Substitutions in a minibinder against a mycothiol-dependent isomerase domain

The binder covers a largely nonpolar helical surface and neighboring loops on its target, a mycothiol-dependent maleylpyruvate isomerase metal-binding domain-containing protein from Actinomycetota. All structures and binding outcomes here are computed predictions, not measurements.

Target sequence: MDADAVRDAITNERMSLCDLLEELDDAEWATPSLCAGWTVKDVVAHLTTTTRTTVLDMVAGMARARGDFHRMTDRRARTRARRSTPADLIAQLRGSATSPRRMPGSGPLDPLVDLLVHGQDIARPLHRDRPLPAGPAVAALTYVAGNRFYDAPARLADLHLVATDVDWTSGSGQEISGAAGDLLLIATGRPAGLAGLSGPGTDVLTARMQGPAPRPGR

Starting binder, 67 residues: MTPKEILDERMADMLEIVAELGRRAAAPDAGSPASRAERARLEAKLERMLTAFFRYWQENRGPEYRP

Folding the sequences together gives this model.
Amino acid sequence: MDADAVRDAITNERMSLCDLLEELDDAEWATPSLCAGWTVKDVVAHLTTTTRTTVLDMVAGMARARGDFHRMTDRRARTRARRSTPADLIAQLRGSATSPRRMPGSGPLDPLVDLLVHGQDIARPLHRDRPLPAGPAVAALTYVAGNRFYDAPARLADLHLVATDVDWTSGSGQEISGAAGDLLLIATGRPAGLAGLSGPGTDVLTARMQGPAPRPGR
Amino acid sequence: MTPKEILDERMADMLEIVAELGRRAAAPDAGSPASRAERARLEAKLERMLTAFFRYWQENRGPEYRP
């Protein structure tokens, strides 16, 4: 995807997510997400920080967390969630929909992947359908599959991934196939994606994913 | 040096730039164009250092930094 297409996809994901969030009741906001230890509200609060974190905020937060990015992100998300109403969080996310700002030190695809994955972290536990747009899904899968931030190269080693709803494949070895959304979840360490996947690679991946759940902020 | 020691040293370097930004923001000339330009340059430097910090962290994580 070119830079303009990435920017448009980010805007569209923010707006689409806001539309879903406006439908939720208080119980749904309190529901545990696919991110271990985070409610739906915590995930949304995290997403509002990605356009509001200065480089100074990041360094100070990292110092308090003794260099642990995931602990820093978790602390920020929980603090913001406690201080904001759902309506406040939706307004913040919608108000920043077109913002080009991203977490200091991140690349241009990181906000898109963050939105696509955390959109699933919200929608799946609520049993709400949230299909991934095809172009963004392909870009996100390509980016994540080679990205050590998600531990994806190690997790996906010796597997041949085949998307069934978009034109995308990755790797070699035992095949695992299914929808791009399910593949993106497993590539980012979310076992919830396994249920929709097929092929001999599913047994291998199931065994690899019996470790701890992904930390918040991934 | 260990990866942890390298990350700690890079964090200390970044914190020194944060401290310099604080001193310049509190100075009598903080509102001047020159002061604002210098702070902007230091912030851009800090963002490049943070990018390098995360790249190093991703490539060199030990068990204590794993998700």

Each variant is made from and compared with the reference, the best design so far, initially the starting binder.

Would ordering Gly62Gln give me a better binder than I have now?

Result: No, a predicted equivalent, so the reference stays. Neither residue at this binder loop position touches the target steadily, although the pose shifts.

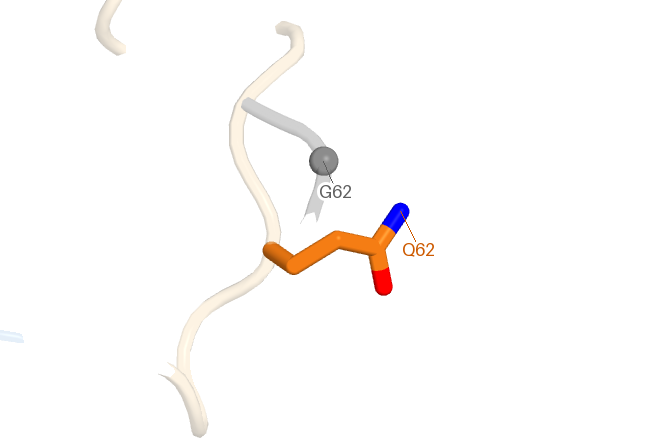
Gly62Gln, old residue gray and new orange, with no target residue (otherwise blue) close enough to draw. The close-ups each come from a single predicted structure, whose polar contacts are dashed; a bond that most other predictions lack is treated as absent in the text.

Relative to the reference, is Met11Ala a tighter or a looser binder?

Result: Looser, by prediction, and it is dropped. Met11, in binder helix 1, rests against target Met62 and Ala63. Alanine is probably too short to replace it, but this variant cannot be placed reliably on the target.

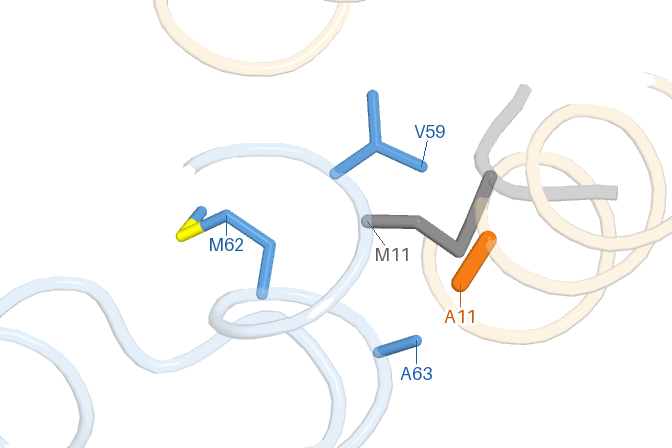
Met11Ala beside target Val59, Met62 and Ala63.

How does Leu50Trp change affinity for the target?

Result: It is predicted to raise it greatly, and this becomes the reference. In binder helix 2, leucine touches target Met58 and Pro104. Tryptophan keeps these, reaches Val55, Val59 and Met62, and hydrogen-bonds to the Pro104 backbone. Its broad ring and NH donor apparently suit the space between target helix and loop.

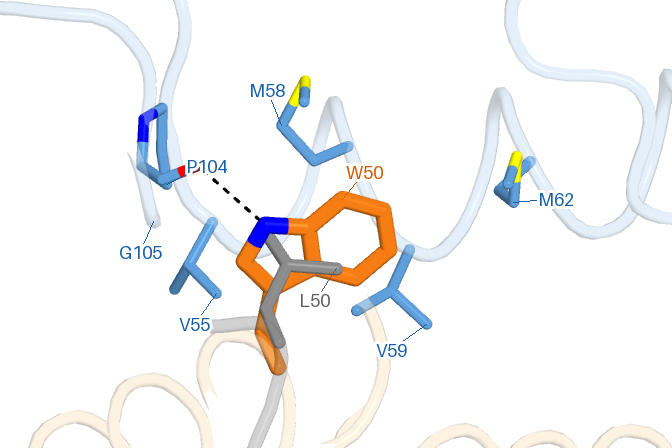
Leu50Trp among target Val55, Met58, Val59, Met62 and Pro104.

Would ordering Arg66Leu give me a better binder?

Result: No, modeled binding is similar, and the reference stands. In the binder's tail, arginine lies near the like-charged target Arg148, whereas leucine meets target Asp68. Removing that possible repulsion brings no evident benefit.

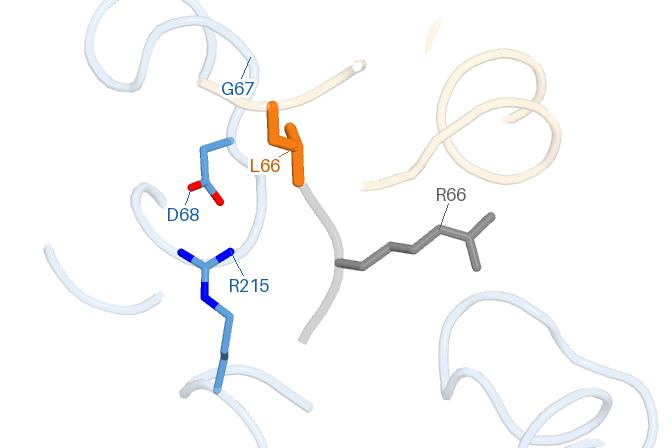
Arg66Leu near target Gly67, Asp68 and Arg215, with the old binder overlaid on the new pose.

Is Glu43Asp + Leu46Phe tighter or looser than the reference?

Result: Far looser in the model, so neither is kept. In binder helix 2, Glu43 grazes target Val55, while aspartate makes no steady contact. Phe46 retains leucine's target partners, Val55, Leu56 and Val59, but binder Val18, Thr51 and Trp57 lose contacts. The ring may disturb neighboring packing, though its effect is not isolated.

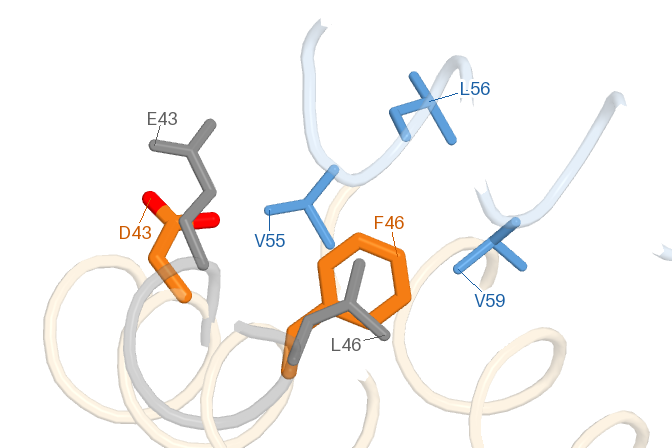
Glu43Asp + Leu46Phe with target Val55, Leu56 and Val59.

How does Leu46Tyr + Glu59Asp change affinity?

Result: Predicted affinity falls sharply, and the reference stays. In binder helix 2, Leu46 covers target Val55, Leu56 and Val59, and Glu59 makes a backbone hydrogen bond to target Arg148. The variant has no dependable pose, so poor accommodation of tyrosine is only a possibility.

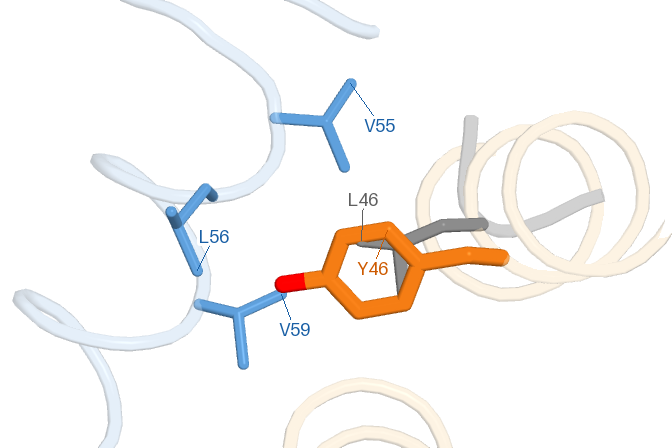
Leu46Tyr with target Val55, Leu56 and Val59.

Would ordering Glu47Tyr + Gly62Gln give me a better binder?

Result: Yes, a better predicted binder, and both carry forward. Glu47, in binder helix 2, touches target Val55; tyrosine also lies against Pro104 and hydrogen-bonds to the Gly105 backbone. Binder Gln62 makes no steady contact and is neutral alone in the starting design, so the ring's reach to the target loop is the likelier cause.

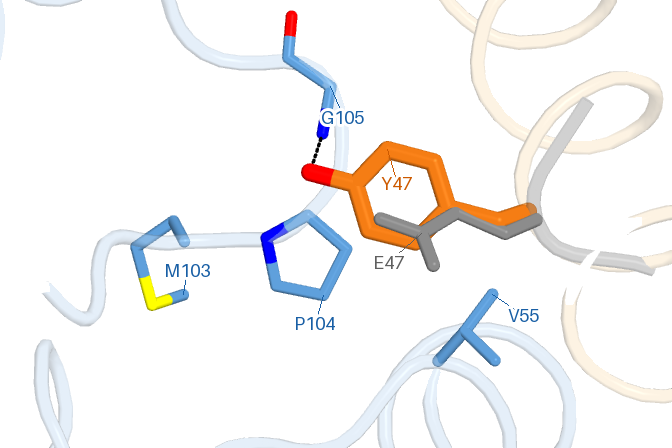
Glu47Tyr beside target Val55, Met103, Pro104 and Gly105.

Is Tyr47Glu + Arg61Val tighter or looser than the reference?

Result: Looser, as computed, and both are discarded. Binder Glu47 only brushes target Val55, giving up Pro104 and Gly105. In the binder loop, valine forfeits arginine's salt bridge to target Asp151 and hydrogen bond to the Arg148 backbone. The pose shifts, and either loss could matter.

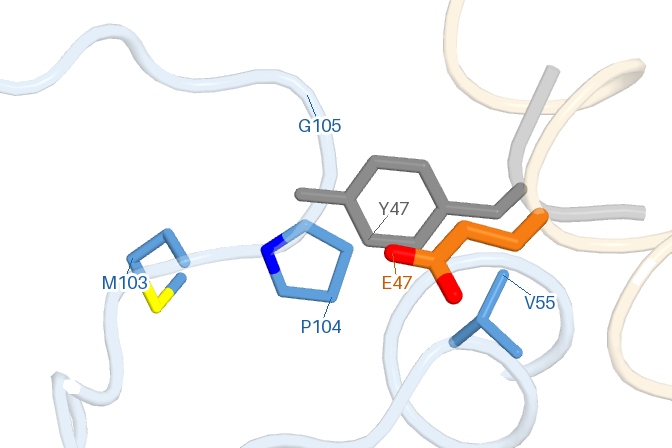
Tyr47Glu beside target Val55, Met103, Pro104 and Gly105.

How does Met11Phe + Met14Gly change affinity?

Result: It is expected to lower it greatly, so the reference holds. In binder helix 1, Phe11 still meets target Met62 and Ala63, but Gly14 hardly reaches methionine's partner, target Val59. The pose shifts, and binder Leu15 and Trp50 also leave that valine. Lost packing and glycine's tendency to destabilize helices may contribute, as may the rigid ring.

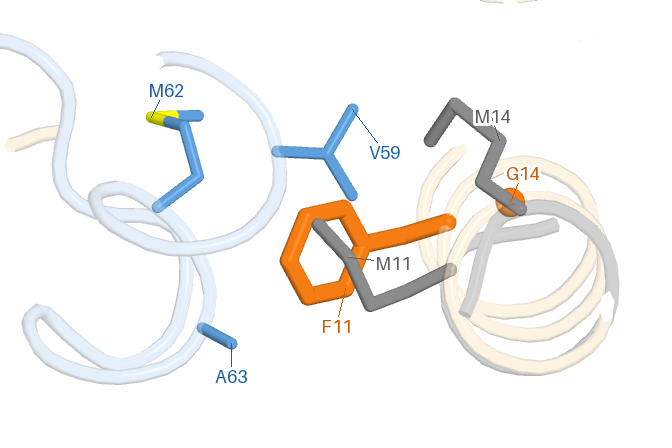
Met11Phe + Met14Gly with target Val59, Met62 and Ala63.

Would ordering Thr51His + Tyr65Ala give me a better binder?

Result: No, a worse one by prediction, and it is set aside. In binder helix 2, His51 keeps threonine's contact with target Gly105 and hydrogen-bonds to its backbone. In the tail, Ala65 loses tyrosine's contact with target Arg155 and just grazes Pro212. Binder Tyr47 also leaves target Val55. These losses may outweigh the gains, which include a salt bridge from binder Glu64 to target Arg215.

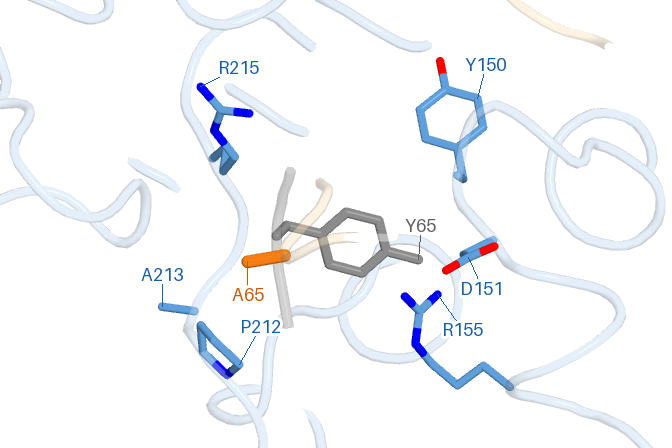
Tyr65Ala near target Asp151, Arg155, Pro212 and Arg215.

Is Gln58Val tighter or looser than the reference?

Result: Tighter in the model, making it the new reference. Late in binder helix 2, glutamine touches target Phe149 and makes a backbone hydrogen bond to Arg148. Valine instead nestles against both, suggesting that compact nonpolar packing is worth more here.

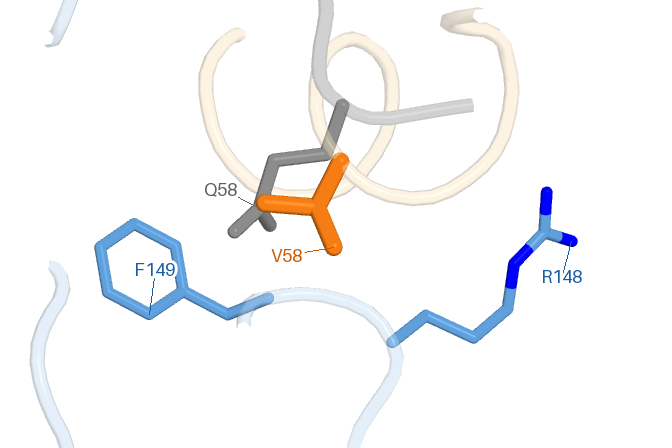
Gln58Val beside target Arg148 and Phe149.

How does Leu21His + Phe53Tyr change affinity?

Result: Computed affinity rises, and both are kept. In binder helix 1, His21 settles against target Leu56, which leucine only skims. In helix 2, Tyr53 touches target Met62 as phenylalanine does. Fuller coverage of target Leu56 may help, but neither substitution can take sole credit.

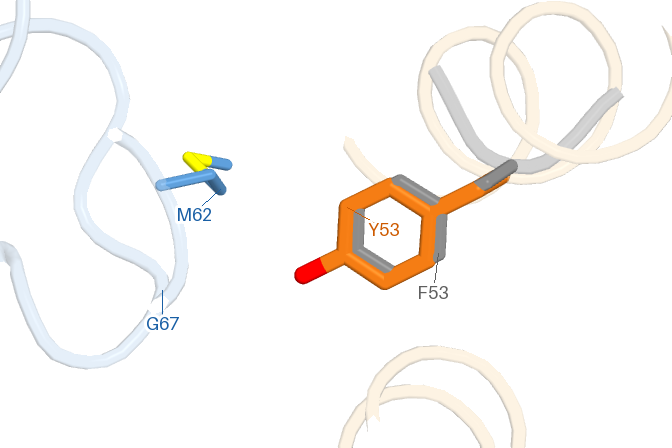
Phe53Tyr with target Met62 and Gly67.

Would ordering Ala25Arg + Thr51His give me a better binder?

Result: No, an equivalent one is predicted, and neither is adopted. Position 25 in binder helix 1 has no steady target contact either way, and His51 touches target Gly105 as threonine does. This hints that Tyr65Ala is the costlier half of the earlier pair.

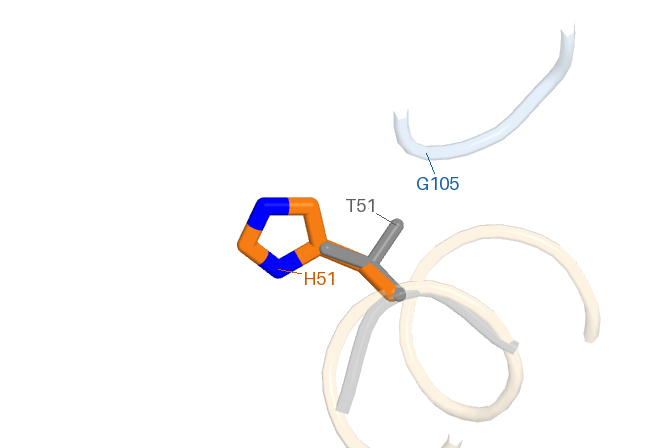
Thr51His beside target Gly105.

Is Leu15Tyr + Leu46Gly tighter or looser than the reference?

Result: Looser, by prediction, so the reference remains. In binder helix 1, Tyr15 keeps leucine's contact with target Ala63. Binder Gly46 gives up target Leu56 and Val59 and scarcely reaches Val55, while binder Trp50 loses target Val59. Uncovering this nonpolar patch plausibly contributes.

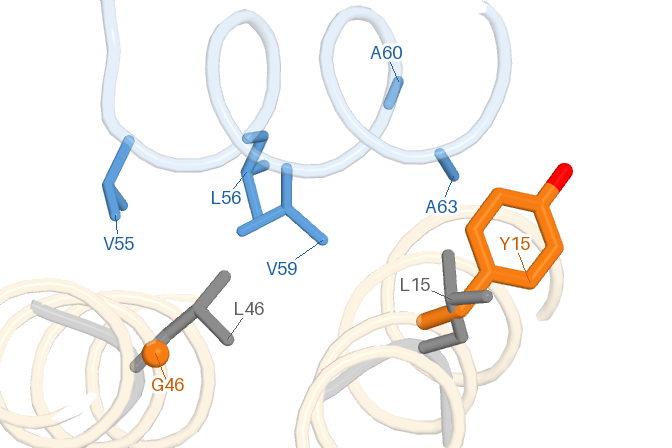
Leu15Tyr + Leu46Gly with target Val55, Leu56, Val59 and Ala63.

How does His21Phe + Arg66Asp change affinity?

Result: Modeled affinity is about unchanged, and the reference stays. Either ring at binder position 21 meets target Leu56, and neither residue at 66 makes steady contact. New hydrogen bonds from binder Glu64 to target His70 and the Arg215 backbone bring no apparent advantage.

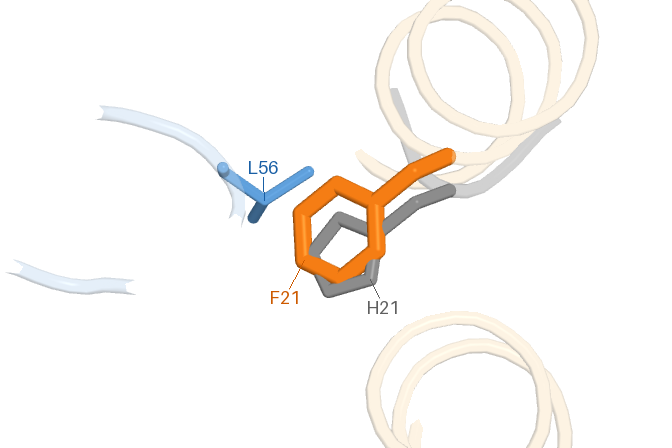
His21Phe beside target Leu56.

Would ordering Met11Tyr + His21Phe give me a better binder?

Result: No, a worse predicted binder, which is dropped. Binder Phe21 still touches target Leu56. Binder Tyr11 keeps methionine's partners, adds target Val59, and hydrogen-bonds to the Val59 and Ala63 backbones. However, binder Leu15, Trp50 and Trp57 lose contacts along that target helix. Since Phe21 appears tolerated in the previous variant, crowding by tyrosine is the likelier explanation.

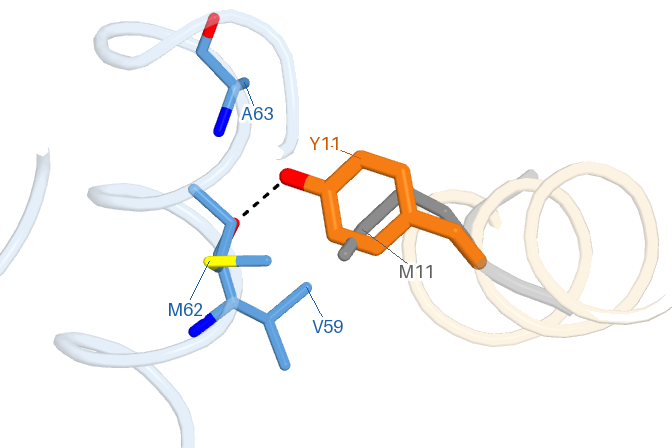
Met11Tyr beside target Val59, Met62 and Ala63.

The best design overall carries Leu21His + Glu47Tyr + Leu50Trp + Phe53Tyr + Gln58Val + Gly62Gln. It is predicted to bind far better than the start, with a confidently modeled interface.

Final sequence: MTPKEILDERMADMLEIVAEHGRRAAAPDAGSPASRAERARLEAKLYRMWTAYFRYWVENRQPEYRP

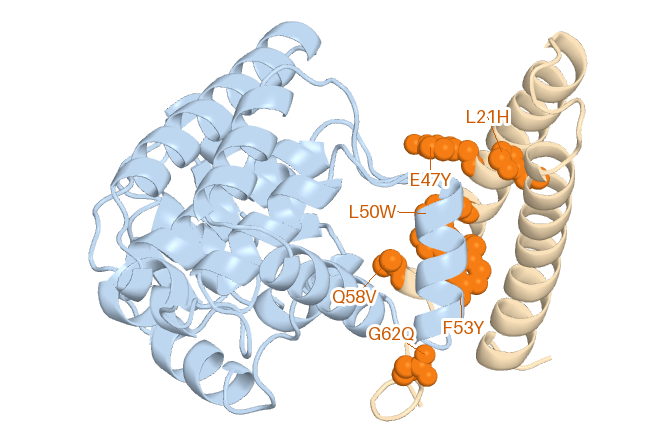
The final complex, target pale blue and binder pale orange, with side chains that differ from the start as orange spheres.

The predictions favor a binder that links the target's Val55 to Ala63 helical face with its Pro104 loop through aromatic hydrogen-bond donors: tryptophan at binder position 50 and probably tyrosine at 47. They also favor compact, nonpolar valine at 58, against target Arg148 and Phe149, and flexible methionine at 11. Paired substitutions give less direct support to binder Met14 and Leu46 over the nonpolar patch, His21 with Tyr53, Arg61 opposite target Asp151, and Tyr65 in the tail.

The predictions argue against alanine at binder position 11 and, on paired evidence, against aromatic rings at 11 or 46 and glycine at 14 or 46. The substitutions tried at 25, 62 and 66 appear to matter little. Added bulk is best avoided where it costs neighboring residues their modeled hold on target Val59 and Met62.